Client: The target is phosphoribosyl-ATP pyrophosphatase from Methanococcus aeolicus.

Target sequence: MDILKEEFEIIKQRIKDKPEGSYVAYLTTADKKTPINKICEKVGEEATETILAAKDQDKQELIYESADLIFHILVLLANNGIEYEELMEEFERRRK

Starting minibinder: ERERERERRRDIRQDYKDRMAKIIKRASRRMSKAPTAALAAEVDRVLDAGAEDEEETEDSLLSKFLRANQIVVQYYMKYSNN

Predicted structure:
């Protein structure tokens, strides 16, 4: 079971359907800011939180912030039309 | 139109300030009062830079927000109690 792939497919559906109240729909809809900038803000912010959690040696906080960082990277990829399999192909390339 | 654009930029800057304040509050759990105050002052200075510049862009504001995050990391690496 690939939970990250399942999460990515949910993200894609939210970008497509833009249901009311969806955080993904908010991130990928232009308002005062463009979607790319809204998502990049979160990537930078969550990277900061992850670094602080790692320095704190707080396992639960590090897991939480790492998941949040990964989530926003997945939103960024999906918003830019990149498929999950394209990311996996890059990891596969690195194994060779 | 120009007035609407100025208001948009002010709103974005204030949003960034509010978000940085939360991060600094978290960082202060492991930092002394003096470095925390210095960090807050430096972040405000970076975010306020260019506030009177009519050529300020959304990308320029994002760059300042990311720089502010970098400054938090630099202070934390230097001054935190871990």
């Amino acid at each position: 079971m690939d939970i990250l792939k399942e999460e990515f497919e949910i993200i894609k559906q939210r970008i497509k359907d833009k249901p009311e109240g969806s955080y993904v729909a908010y991130l990928t809809t232009a308002d005062k800011k463009t979607p790319i900038n809204k998502i990049c803000e979160k990537v930078g912010e969550e990277a900061t939180e992850t670094i602080l959690a790692a320095k704190d040696q707080d396992k639960q906080e590090l897991i939480y912030e790492s998941a949040d960082l990964i989530f926003h990277i997945l939103v960024l990829l999906a918003n830019n039309g990149i498929e999950y399999e394209e990311l996996m192909e890059e990891f596969e390339r690195r194994r060779k | 139109e120009r007035e609407r654009e100025r208001e948009r930029r002010r709103d974005i800057r204030q949003d960034y300030k509010d978000r940085m304040a939360k991060i600094i509050k978290r960082a202060s759990r492991r930092m002394s009062k003096a470095p925390t105050a210095a960090l807050a002052a430096e972040v405000d200075r970076v975010l306020d830079a260019g506030a009177e510049d009519e050529e300020e862009t959304e990308d320029s504001l994002l760059s300042k927000f990311l720089r502010a995050n970098q400054i938090v990391v630099q202070y934390y690496m230097k001054y935190s109690n871990n």

Consultant: Every structure and binding change discussed here is computed by a model rather than measured.

Client: The first round is D11H/Y16V, in the binder's first helix. D11 forms a salt bridge with target K32, and Y16 hydrogen-bonds to target E41. Will the target be bound less tightly?

Consultant: Yes, less tightly, by prediction, so the starting design stays. The variant cannot be placed reliably on the target. Losing those polar contacts may be why, but neither substitution can be blamed alone.

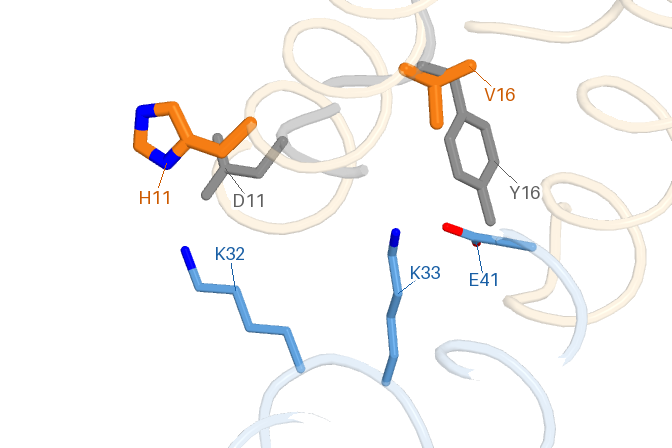
D11H/Y16V beside target K32, K33 and E41, with old side chains gray, new ones orange and target residues blue. Throughout, dashed lines are the polar contacts of just the one model drawn; the description keeps to bonds found in a majority of the models.

Client: Binder M77, in the third helix, grazes target I51 and K55. True or false: M77L would boost affinity.

Consultant: False; predicted affinity stays about level, and methionine remains. Leucine rests against target K55, apparently one hydrophobic side chain standing in for another.

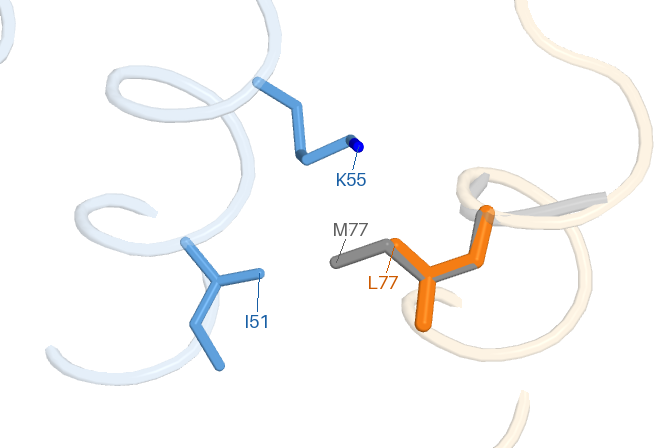
M77L with target I51 and K55.

Client: Binder I23, in the first helix, only brushes target T48, E45 and E49. Does I23L strengthen, weaken or preserve binding, by your best estimate?

Consultant: Strengthens, by this estimate, and I23L is carried forward. Leucine settles against target T48, probably because branching farther from the backbone helps it reach the threonine.

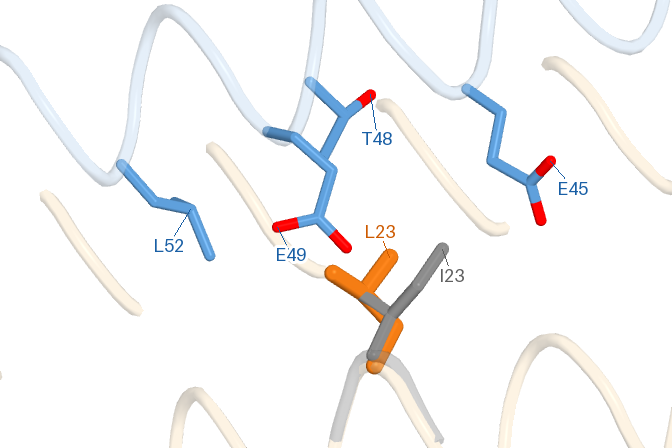
I23L with target E45, T48, E49 and L52.

Client: Binder P35, in the second helix, has no lasting target contact, while the terminal N82 touches target D56 and hydrogen-bonds to the backbone of K55. How does P35A/N82L alter the interaction?

Consultant: The modelled interaction is enhanced, and both substitutions join the best design so far. A35 has no lasting contact either, and L82 merely skims target K55, so the contacts don't explain the gain.

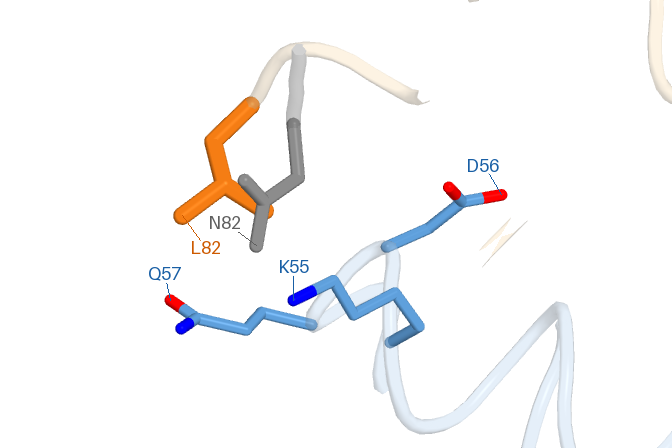
N82L with target K55, D56 and Q57.

Client: In this design, binder M77 leans on target K55. Give me a call on M77L here: keep, cut, or indifferent?

Consultant: Indifferent; predicted binding is essentially flat, so M77 stays. Leucine touches the same lysine and seems to offer nothing extra.

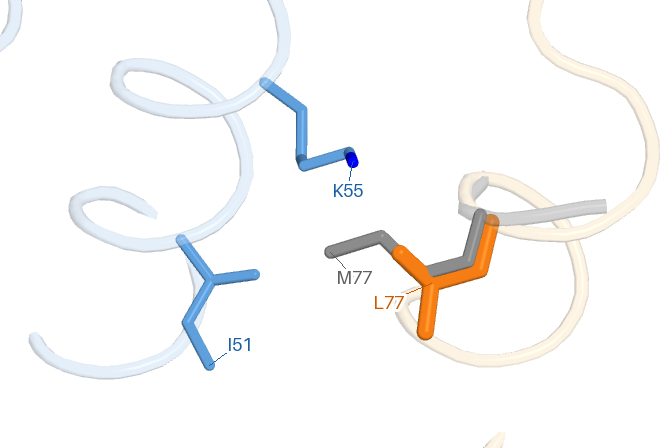
M77L beside target I51 and K55.

Client: Binder L62, in the third helix, lies against target N37 and E41. How does L62H stack up against the best design so far?

Consultant: Far behind it in predicted binding. Histidine keeps those contacts and adds target C40, but binder E58 loses a hydrogen bond to target T34 and its packing against N37. The ring may displace this neighbor.

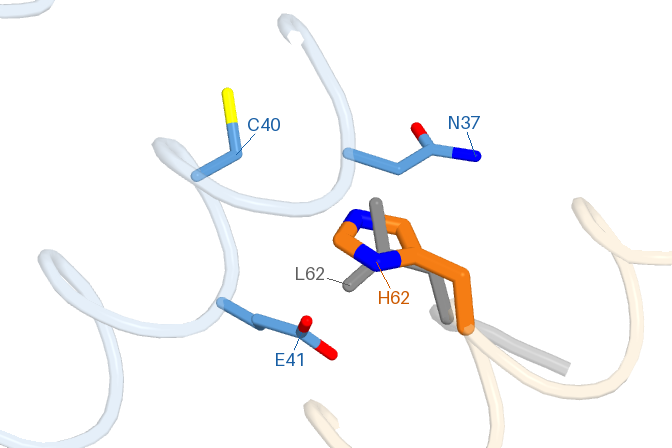
L62H with target N37, C40 and E41.

Client: Binder R19, in the first helix, forms salt bridges with target E41 and E45, though it sits near the like-charged K33 and K42. Will the target be bound less tightly after R19H?

Consultant: Yes, much less tightly in the model. Histidine hydrogen-bonds to target E41 but loses both bridges, probably because it is short and mostly neutral. Binder D11 and Y16 also lose their polar links to the target.

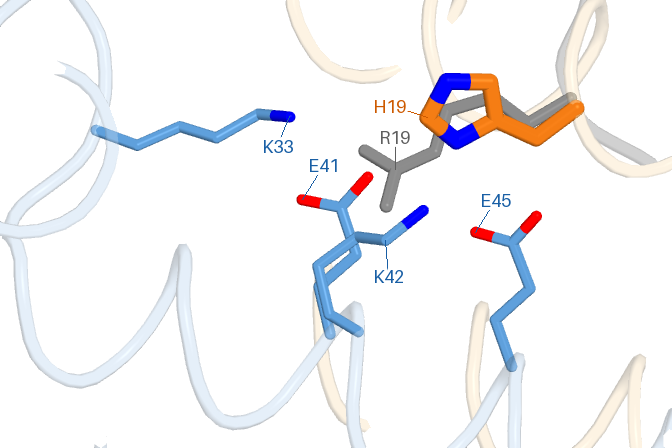
R19H with target K33, E41, K42 and E45.

Client: Binder Y16 bonds to target E41, and E58, in the binder's third helix, hydrogen-bonds to target T34 and N37. True or false: Y16I/E58L would boost affinity.

Consultant: False; predicted affinity drops sharply, and no trustworthy bound arrangement emerges. Neither new side chain can hydrogen-bond, a plausible cause, though their effects can't be separated.

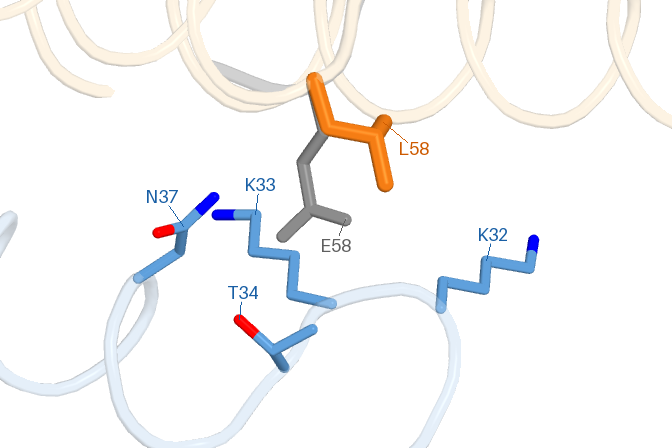
E58L with target K32, K33, T34 and N37.

Client: Binder R26, in the first helix, pairs with target E49 and E61. Would you estimate that R26A strengthens, weakens or preserves binding?

Consultant: Weakens it greatly, by this estimate. Alanine makes no persistent contact, which suggests that this acidic patch needs a long, positive partner.

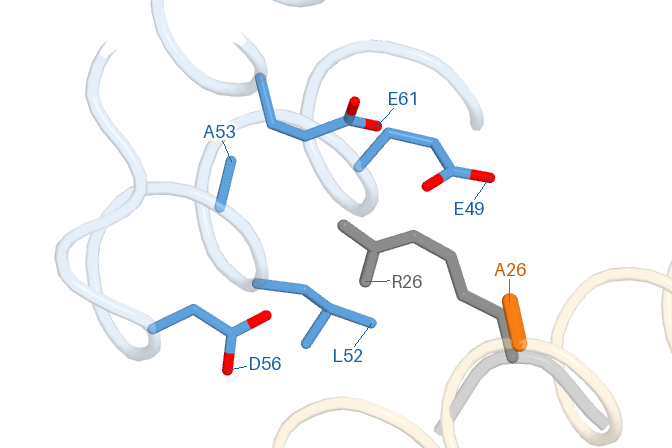
R26A with target E49, L52, A53, D56 and E61.

Client: Binder E58 bonds to target T34 and N37, and binder L62 touches target N37 and E41. State how E58N/L62R alters the interaction.

Consultant: The computed interaction is greatly diminished. R62 hydrogen-bonds to target N37, but binder D59 stops doing so, and N58 only grazes target K32. The dismantled hydrogen-bond network probably matters, though either substitution could carry the cost.

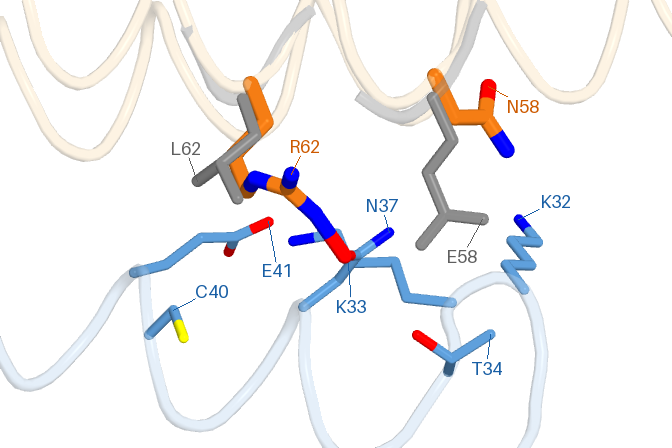
E58N/L62R with target K32, K33, T34, N37, C40 and E41.

Client: R19P/R26H replaces the binder arginines that bridge to target E41 and E45, and to E49 and E61. Keep, cut, or indifferent?

Consultant: Cut; predicted binding worsens severely. P19 hardly reaches the target, while H26 hydrogen-bonds to target E49, D56 and E61. Such bonds may be poor replacements for salt bridges, and proline may also distort the helix.

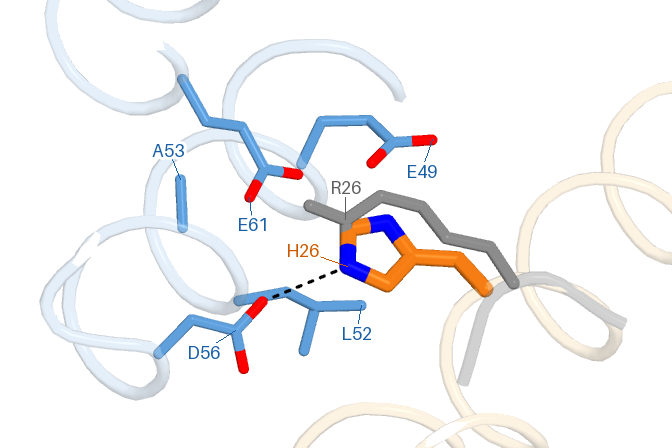
R26H with target E49, L52, A53, D56 and E61.

Client: Binder F65, in the third helix, lies across target E41 and E45. How does F65V compare with the best design so far?

Consultant: Far behind it, the model predicts. Valine loses steady contact, and binder N69 lets go of target T48. The broad ring probably covers the glutamates' carbon chains across a gap that valine cannot span.

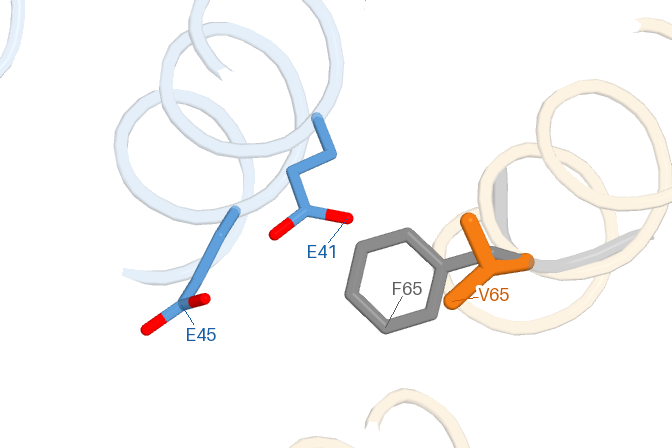
F65V with target E41 and E45.

Client: Binder Y16 both touches and hydrogen-bonds to target E41. Will binding be less tight after Y16H alone?

Consultant: Yes, it is expected to be less tight. Histidine keeps both contacts, so they don't explain the result. Binder E58 loses its hydrogen bond to target N37, which might reflect a shift in seating.

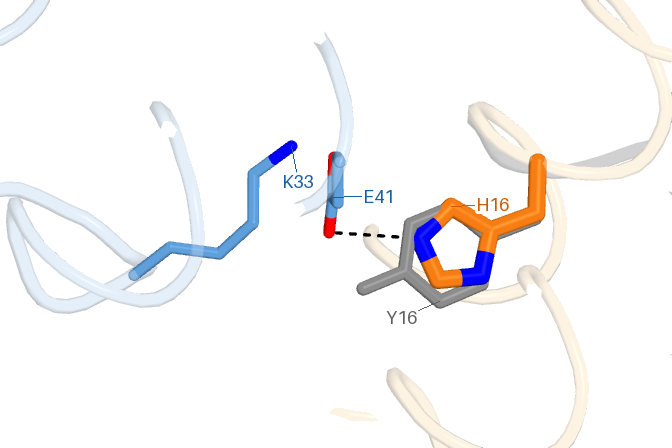
Y16H with target K33 and E41.

Client: Back to binder L62, against target N37 and E41. True or false: L62F would raise affinity.

Consultant: False; computed affinity falls steeply. Phenylalanine trades target N37 for C40, and binder E58 loses the same contacts as with L62H. Both a polar and a hydrophobic ring fare badly, so shape is the likely problem.

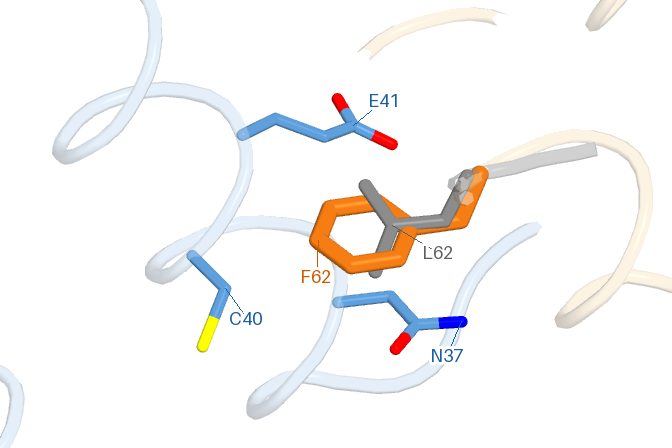
L62F with target N37, C40 and E41.

Client: Binder Y76, in the third helix, rests on target L52, K55 and D56, hydrogen-bonding to the last. What is your best estimate for Y76M?

Consultant: It weakens predicted binding greatly. Methionine retains only target L52, and binder V73 slips off target T48. This site seems to need both tyrosine's wide ring and its hydroxyl.

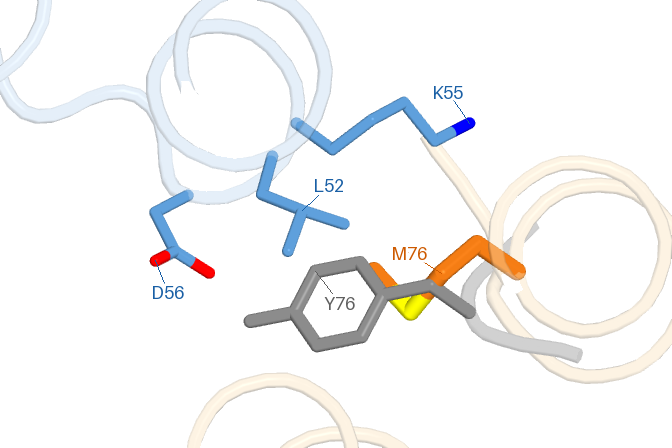
Y76M with target L52, K55 and D56.

Client: Binder R30, in the first helix, forms a salt bridge with target D56. State how R30L alters the interaction.

Consultant: The modelled interaction is severely diminished, and the binder's placement becomes uncertain. Presumably an uncharged leucine cannot satisfy the aspartate.

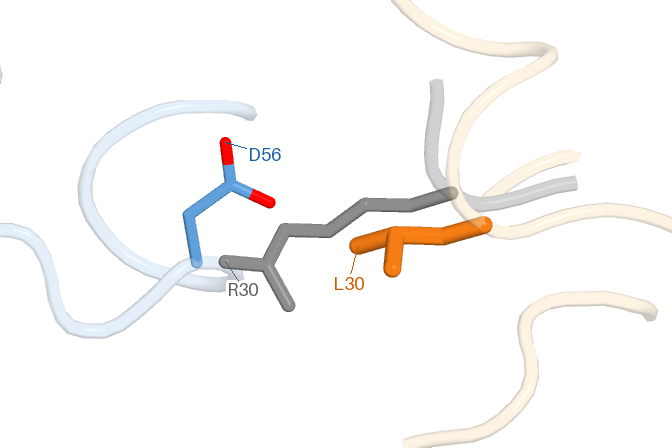
R30L with target D56.

Client: The best design so far still carries I23L/P35A/N82L, with L82 skimming target K55. Your call on L82N: keep, cut, or indifferent?

Consultant: Keep; predicted binding improves. The restored asparagine nestles against target K55 and hydrogen-bonds to its backbone, which leucine's side chain cannot do. That points to P35A as the source of the earlier paired gain, perhaps because alanine suits a helix better than proline.

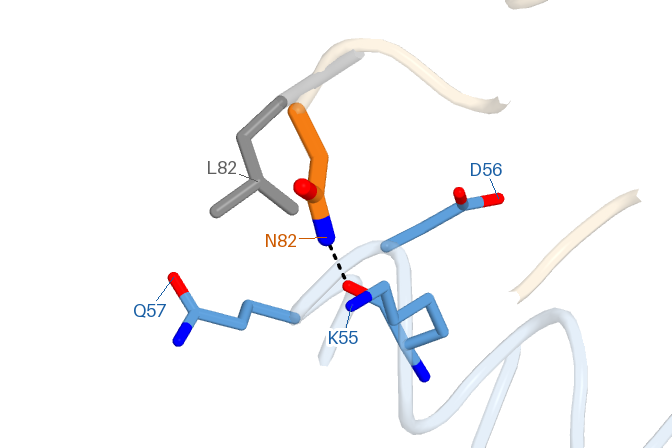
L82N with target K55, D56 and Q57.

Client: Binder R19 still bridges to target E41 and E45. How does R19T stack up against this updated design?

Consultant: Behind it in predicted binding. Threonine touches only target E45. It removes the like-charge proximity to target K33 and K42, but the lost salt bridges apparently matter more.

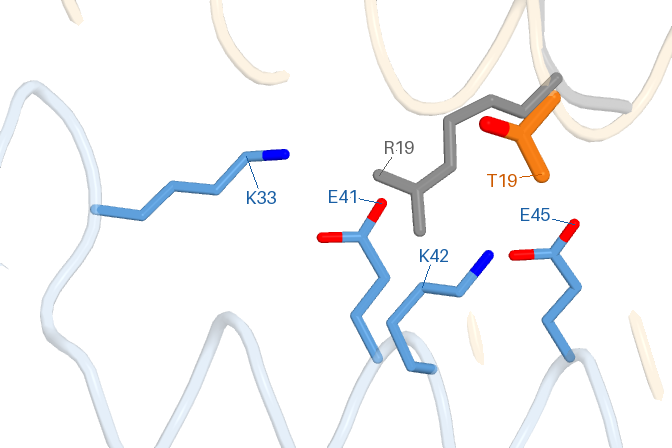
R19T with target K33, E41, K42 and E45.

Client: D11E/R19T changes that arginine together with binder D11, the salt-bridge partner of target K32. Will the target be bound less tightly?

Consultant: Yes, less tightly, by prediction. E11 touches target K32 without a salt bridge, and T19 again meets only target E45. R19T was unfavorable alone, and the longer acid does not rescue it.

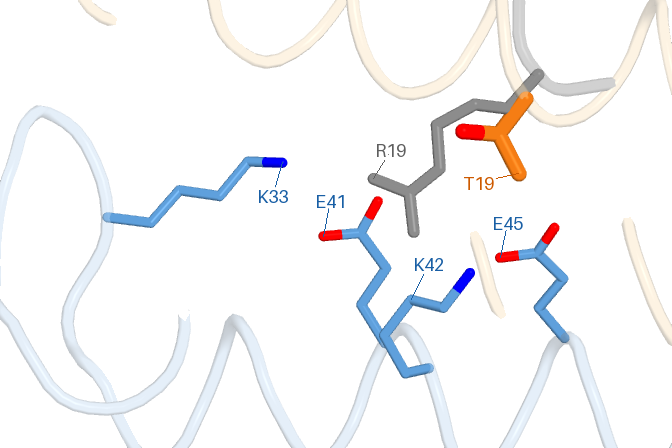
R19T, from D11E/R19T, with target K33, E41, K42 and E45.

Client: Which design comes out best overall?

Consultant: The one carrying I23L/P35A. It is predicted to bind far better than the starting design, with a confidently modelled interface.

Its sequence: ERERERERRRDIRQDYKDRMAKLIKRASRRMSKAATAALAAEVDRVLDAGAEDEEETEDSLLSKFLRANQIVVQYYMKYSNN

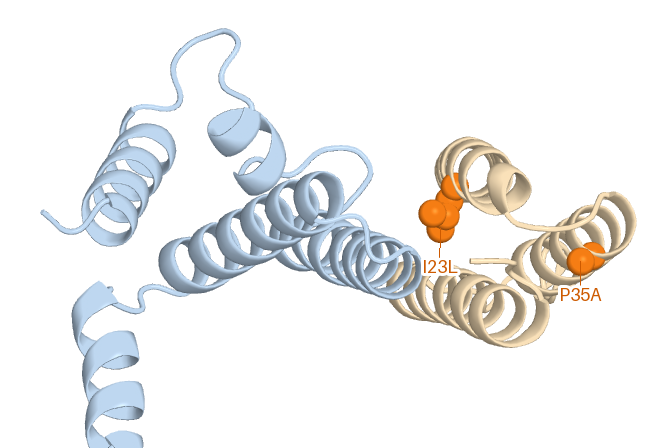
The whole final complex, with the target pale blue, the binder pale orange and the I23L/P35A side chains as orange spheres.

Client: What does this target want from a binder?

Consultant: The predictions favor long, positive side chains along the binder's first helix, facing the target's acids: R19 for E41 and E45, R26 for E49, E61 and E65, and R30 for D56. On the same helix, they prefer tyrosine at 16 against target E41 and leucine at 23 against target T48.

On the binder's third helix, they favor leucine at 62, a broad aromatic at 65 and tyrosine at 76. Binder E58's hydrogen bonds to target T34 and N37 look valuable, although that residue is never changed alone. Asparagine at 82 suits the backbone of target K55, alanine at 35 seems to help indirectly, and 77 accepts methionine or leucine.

They argue against neutralizing those arginines, putting a ring at 62, shrinking the aromatics, or trading hydrogen-bonding side chains for purely hydrophobic ones.